How does a small helical protein hold a surface where greasy patches lie among charged side chains? It has to cover the first without stranding the second away from water. Our target is the Xaa-Pro aminopeptidase of Pseudomonas, and our binder is a 66-residue, three-helix miniprotein. All structures and binding effects here are predicted, and none is an experimental finding.

The target sequence: MIQIPKSEYARRRKALMAQMEPDSIAILPAAAVAIRNRDVEHIYRQDSDFQYLSGFPEPEAVVVLIPGREYGEYVLFCRERNPERELWDGLRAGQEGAIRDFGADDAFPINDIDEILPGLIEGRDRVYSAMGSNPEFDRHLMDWINVIRSKAHLGAQPPKEFVALDHLLHDMRLYKSAAEIKVMRSAADISARAHVRAMQACTSSAWKPSWIMSFARAVRRCLPTARSWPRGATVASCITSRTMPFSRMAIWC

The starting binder: DERVRRALDELGNYAREAFREYRRTGEDNFAMSALHLILYVIRAMRKYGIPVPRDVERIHMYLMSQ

Every change is made in the binder, and each variant is compared with the parent, the best design up to that point.

Take p.Ala7Tyr, p.Arg46Glu and p.Ser65Met together: gain, loss or wash? A large predicted loss, with no reliable placement of the binder. In the parent, Ala7 rests on target Met213, Arg46 hydrogen-bonds to the backbone of target Glu122, and Ser65 touches target Glu115. Tyrosine may crowd the first spot, and glutamate cannot donate that bond, but we cannot separate the causes.

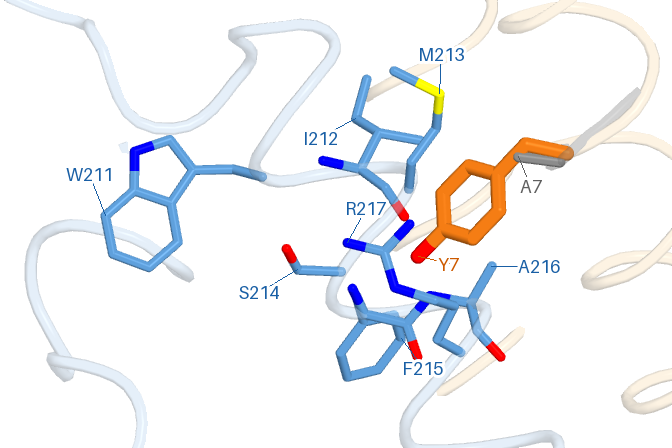
The p.Ala7Tyr variant laid onto the parent's pose near target Ile212, Met213 and Ala216, with the old side chain gray, the new one orange and target residues blue. The close-ups each come from a single predicted structure, whose polar contacts are dashed; the discussion ignores those that don't recur across predictions.

Can you say whether p.Ala18Glu raises binding? It doesn't; predicted binding is flat. This helix 1 position trades target Trp229 for Leu223, finding no partner for its new charge. Binder Phe30 and Ser33 also lose Trp229, while Gln66 gains a backbone bond to target Lys151. The parent stays.

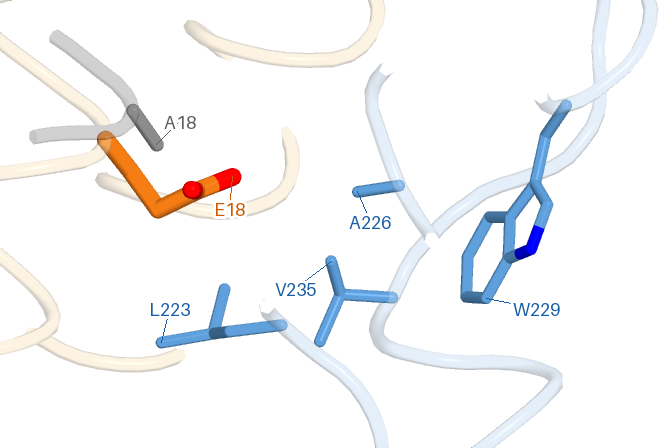
The p.Ala18Glu change with target Leu223, Ala226, Trp229 and Val235.

How does p.Met64Leu stack up against the parent? Ahead of it in predicted binding, so we keep it. In helix 3, methionine touches target Gly119, Glu122, Ile148, Lys151 and Ala156. Leucine retains Glu122 and Lys151, picks up Pro118, and bonds to Lys151 through its own backbone. The shorter, branched side chain may seat the helix end better despite reaching less widely.

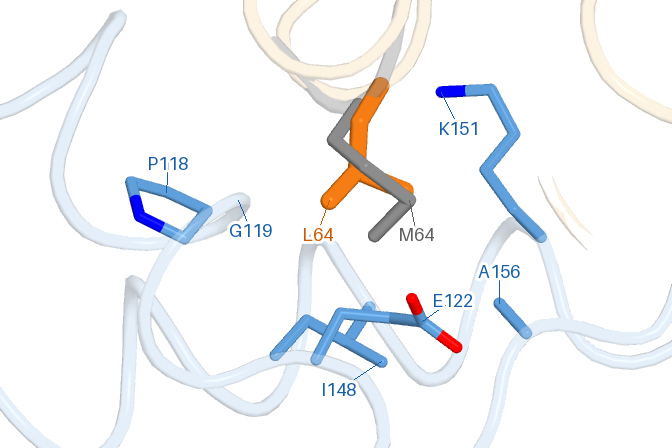
The p.Met64Leu change with target Pro118, Glu122, Ile148 and Lys151.

Is the combination of p.Tyr40Phe, p.Val52Phe and p.Ser65Ile an upgrade? Yes, a predicted upgrade, and all three are carried forward. Without its hydroxyl, the helix 2 ring at 40 keeps target Trp207 and Phe215 and trades Phe246 for Ile212 and Met249, all oily neighbours. The loop backbone at 52 now bonds to target Glu70 as well as Tyr71, and Ile65 adds target Pro118 to Glu115. Each is plausibly helpful, but the credit belongs to the set.

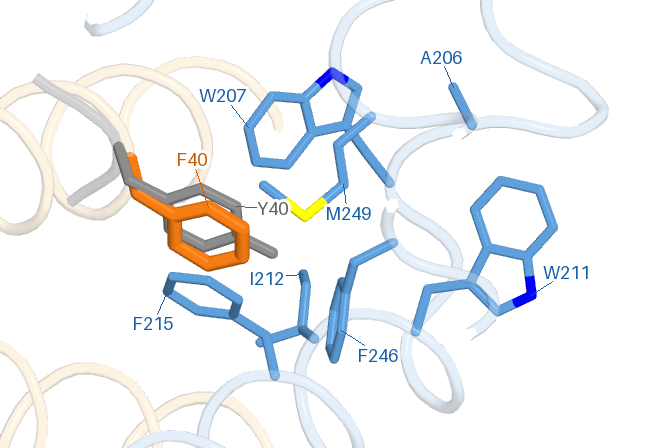
The p.Tyr40Phe change with target Trp207, Ile212, Phe215, Phe246 and Met249.

Do p.Val4Pro, p.Tyr14Gln and p.Glu57Leu make the binder hold better? No, it is predicted to bind worse. Pro4 keeps target Pro209 and adds Met213, but Gln14 touches Leu223 in place of the target's Val219 and Arg220, which the ring covered. Leu57 stays against target Tyr71 and forfeits the salt bridge to Arg69. Either loss could matter, as could proline's backbone constraints.

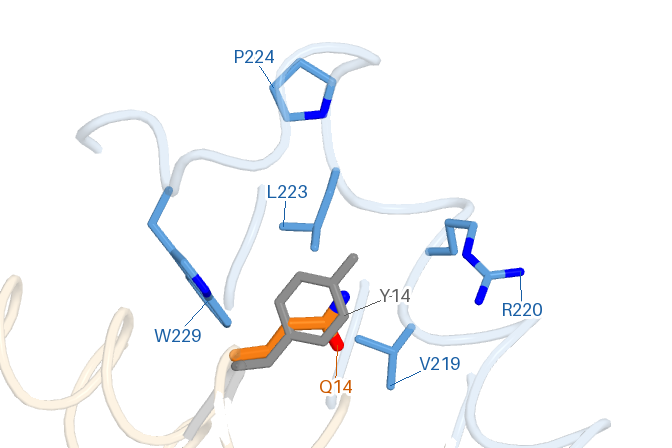
The p.Tyr14Gln change with target Val219, Arg220 and Leu223.

True or false: does p.His36Tyr weaken binding? False; predicted binding barely shifts, and the parent stays. Histidine, in helix 2, touches target Leu154 and Ala236. Tyrosine keeps Leu154, reaches Phe215 and Ile239, and hydrogen-bonds to Thr243 and Ser247. A larger polar ring evidently fits, though the contacts do not explain why it brings no benefit.

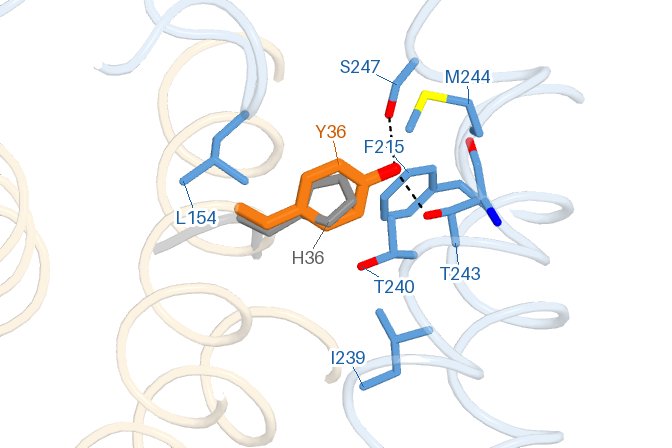
The p.His36Tyr change with target Leu154, Phe215, Ile239, Thr243 and Ser247.

Gain, loss or wash for p.Glu21Met, p.Leu35Ser and p.Arg46Phe? A heavy loss in the prediction. Met21 only grazes target Ala226, where glutamate rested. Ser35 keeps target Leu154 but loses Lys151. Phe46 escapes the like charge of target Arg124, yet gives up the bond to the Glu122 backbone and lies against Asp23, an unpromising partner for an oily ring. No single change can be blamed.

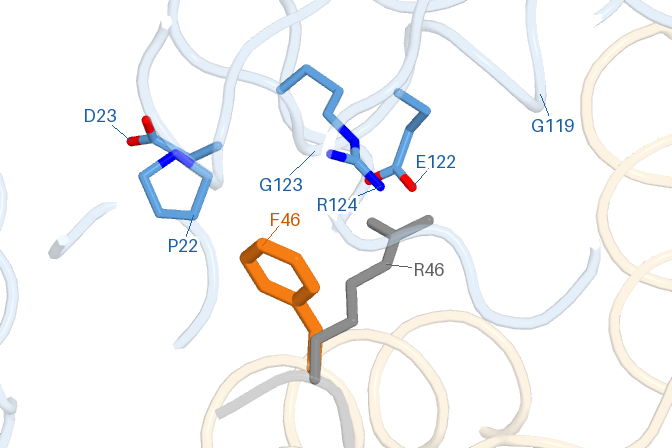
The p.Arg46Phe change with target Asp23, Glu122 and Arg124.

Would you say that p.Phe52Leu, p.Arg54His and p.Ile65Met raise binding? They don't; they are predicted to lower it. Leu52 loses the backbone bond to target Glu70. His54 keeps target Tyr71 but lacks arginine's salt bridge to Asp106. Met65 adds target Val147 to Glu115 and Pro118, while binder Leu64 loses its bond to target Lys151. The lost polar links may outweigh the extra packing.

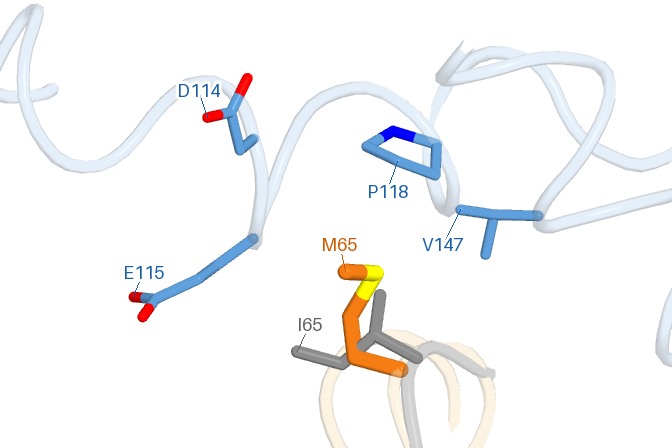
The p.Ile65Met change with target Glu115, Pro118 and Val147.

How does p.Ala18Glu stack up against the present parent? Ahead in predicted binding, and it is carried forward. Where alanine touched target Trp229, glutamate now forms a salt bridge with Arg231 and lies against Ile239. Binder Phe30 and Ser33 gain target Ala236, while Asn29 loses its contacts. The change that was neutral earlier probably helps because its charge now has a partner, though why this parent permits the pairing is unclear.

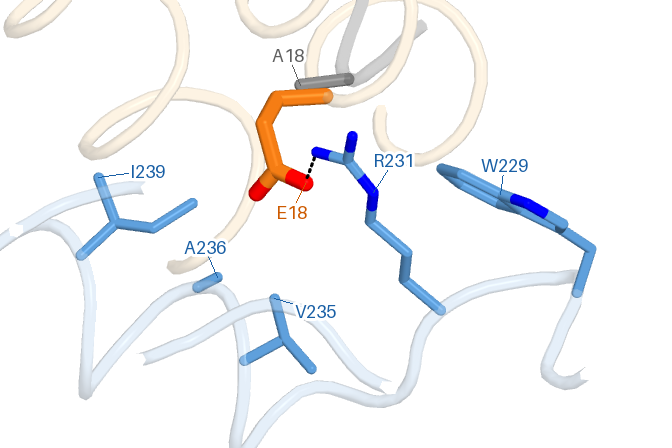
The p.Ala18Glu change with target Trp229, Arg231 and Ile239.

Are p.Arg43Glu, p.Ala44Glu and p.Arg46Lys an upgrade? No, a predicted downgrade. Arg43 and Ala44 both lean on target Trp207, and neither glutamate does; Glu43 merely brushes target Gln157. Lys46 loses the bond to the target's Glu122 backbone but remains near the like charge of Arg124. The binder shifts, and helix 1 loses target Pro209, Ile212 and Met213. Two carboxylates probably suit this aromatic patch poorly, though the lysine may contribute.

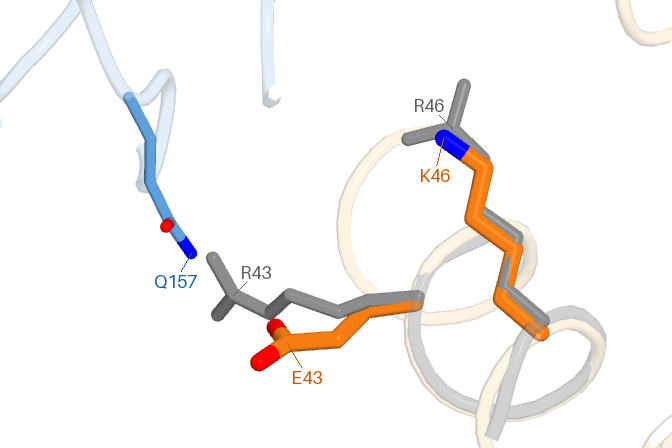
The p.Arg43Glu and p.Arg46Lys changes near target Gln157, with the old binder laid onto the new pose.

Does p.Pro51Leu make the binder hold better? No, modelled binding is far worse. Leucine keeps proline's contact with target Glu70 and adds Tyr71, while binder Phe40 loses target Trp211. These small differences hardly explain the fall. Perhaps proline's rigid ring shapes the loop leading into helix 3.

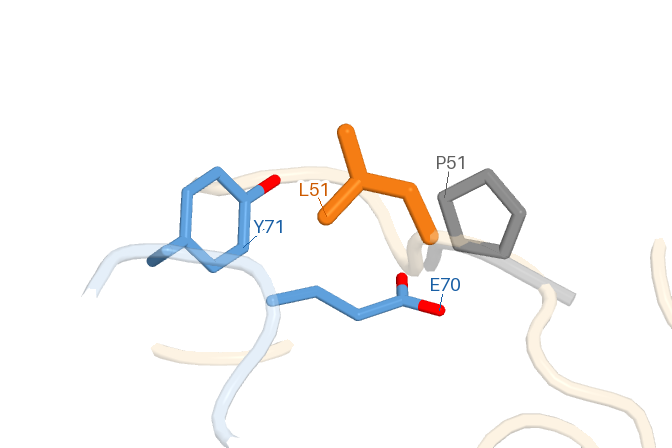
The p.Pro51Leu change with target Glu70 and Tyr71.

True or false: do p.Val4Tyr, p.Met32Phe and p.His60Leu make a weaker binder? True, far weaker by prediction, with no dependable pose. In the parent, Val4 meets target Pro209, Met32 meets target Leu154, and His60 lies on target Gly119 and hydrogen-bonds to Glu122. The new rings may be too bulky, and leucine cannot make that bond, but these remain guesses.

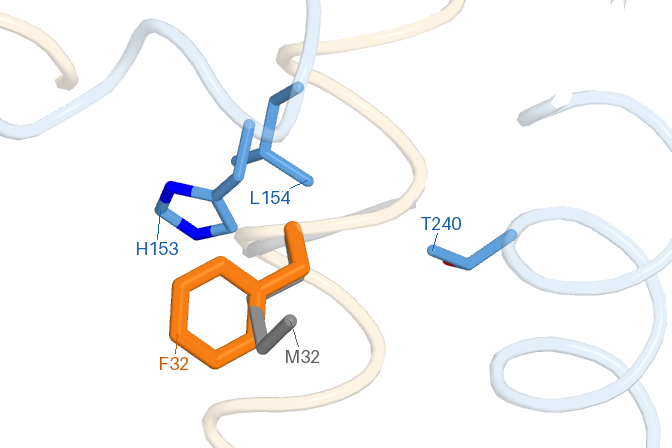
The p.Met32Phe variant laid onto the parent's pose near target His153, Leu154 and Thr240.

And p.Arg43Ile: gain, loss or wash? A large predicted loss, and the binder finds no convincing position. Arginine stretches from helix 2 across target Gln157 and Trp207. Its long chain and flat, positive tip suit a polar group beside an aromatic ring. Isoleucine, like the glutamate tried earlier, has neither that reach nor that charge, which may be the trouble.

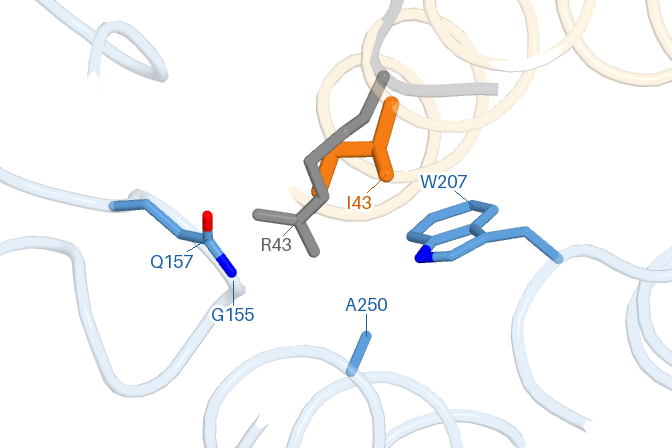
The p.Arg43Ile variant laid onto the parent's pose near target Gly155, Gln157 and Trp207.

Can you say whether p.Gln66Leu raises binding? It doesn't; predicted binding drops sharply, and the pose becomes uncertain. The binder's terminal glutamine bonds to target Lys151 through its backbone, which leucine could do too. The contacts therefore leave this result unexplained.

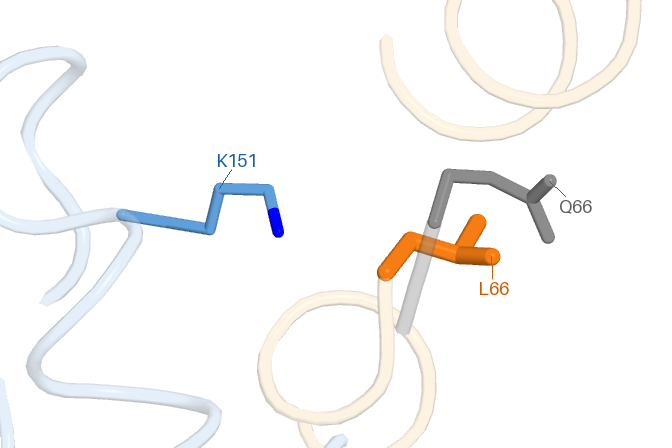
The p.Gln66Leu variant laid onto the parent's pose beside target Lys151.

How does a variant with p.Ile50His, p.Arg54Tyr and p.His60Tyr compare with the parent? Far behind in computed binding. His50 skims target Glu70 from a loop position that had no lasting contact. Tyr60 preserves histidine's contacts and adds a bond to the target's Gly119 backbone. Tyr54 keeps target Tyr71 and escapes the like charge of Arg69, but loses the Asp106 salt bridge. That bridge is a suspect, as with His54, although neither replacement is tested alone.

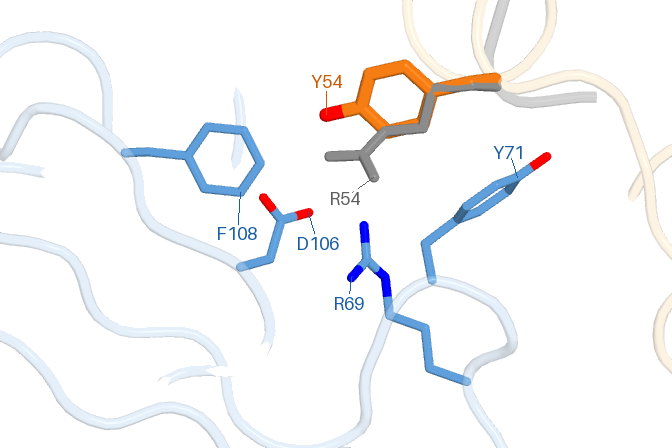
The p.Arg54Tyr change with target Arg69, Tyr71, Asp106 and Phe108.

Is the set p.Glu17Lys, p.Phe30Leu and p.Glu57Asp an upgrade? No, the prediction is a downgrade. Lys17 keeps target Trp229 but leaves Arg231, whose charge it now shares. Leu30 touches only target Thr234, where the ring covered Gly232, Ala233 and Ala236. Asp57 preserves the bridge to target Arg69. Binder Glu18 and Ser33 also lose target Ile239, so the damage seems to lie around that end of the interface.

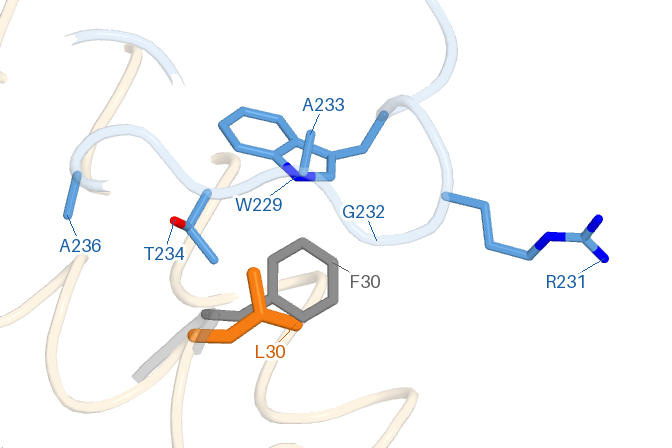
The p.Phe30Leu change with target Gly232, Ala233, Thr234 and Ala236.

Does p.His36Ile make the binder hold better? No, it is expected to bind far worse. In this parent, histidine hydrogen-bonds to target Thr243, Ser247 and the Leu154 backbone. Isoleucine cannot, and in a shifted pose it touches target Leu154, Val219 and Leu223 as helix 1 changes partners. Since tyrosine was tolerated earlier, the position seems to favor a ring that can hydrogen-bond.

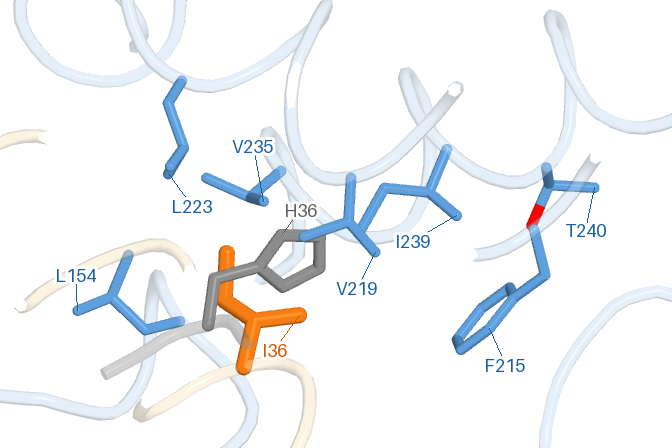
The p.His36Ile change with target Leu154, Val219 and Leu223.

True or false: do p.Phe30Glu, p.Met32Trp and p.Phe40Trp weaken binding? True, and greatly, in the model. Glu30 leaves the target's Gly232, Ala233 and Ala236, while Trp32 touches Leu154 just as methionine did. Trp40 loses the whole target cluster of Trp207, Trp211, Ile212 and Phe215. That pocket accepts tyrosine or phenylalanine but may be too tight for a double ring, although the other changes could also unseat it.

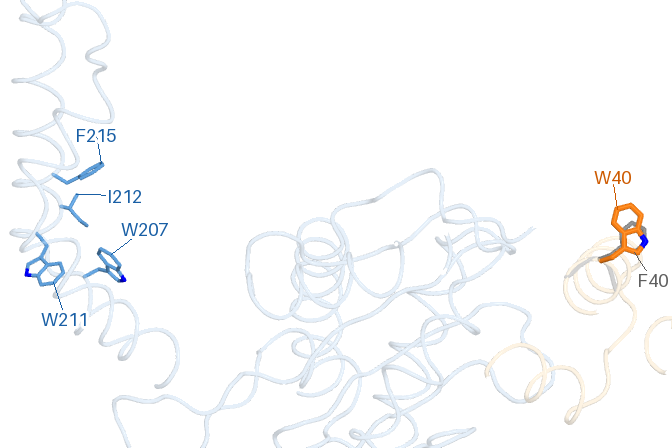
The p.Phe40Trp change with target Trp207, Trp211, Ile212 and Phe215.

The best design overall carries p.Ala18Glu, p.Tyr40Phe, p.Val52Phe, p.Met64Leu and p.Ser65Ile. It is predicted to bind far better than the starting binder, with a confidently modelled interface.

Its sequence: DERVRRALDELGNYAREEFREYRRTGEDNFAMSALHLILFVIRAMRKYGIPFPRDVERIHMYLLIQ

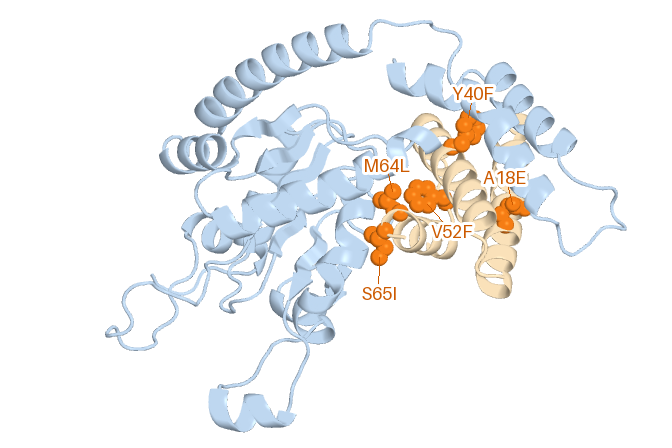
The whole final complex, with the target pale blue, the binder pale orange and the side chains that differ from the start as orange spheres.

So what does this target want? The predictions favor an oily core, with binder Leu8, Leu11, Leu37 and Phe40 covering the target surface formed by Trp207, Ile212, Phe215 and Val219. They favor Leu64 beside target Pro118 and, on the evidence of grouped changes, Ile65 next to it and aromatic rings at 14, 30 and 52.

Around that core they favor matched polar groups: a hydrogen-bonding ring at binder 36 facing target Thr243 and Ser247, arginine at 43 across target Trp207, and glutamate at 18 when it can reach target Arg231. The binder's Arg46, Arg54, Glu57 and His60, paired with the target's Glu122 backbone, Asp106, Arg69 and Glu122 side chain respectively, look worth keeping, though none is tested alone.

The predictions argue against nonpolar replacements for binder His36, Arg43 and Gln66, and against trading away Pro51. Less firmly, they discourage acids beside target Trp207 and tryptophan at binder 40. Above all, they favor fit over sheer contact, since a side chain that touches more of this target often brings no predicted gain.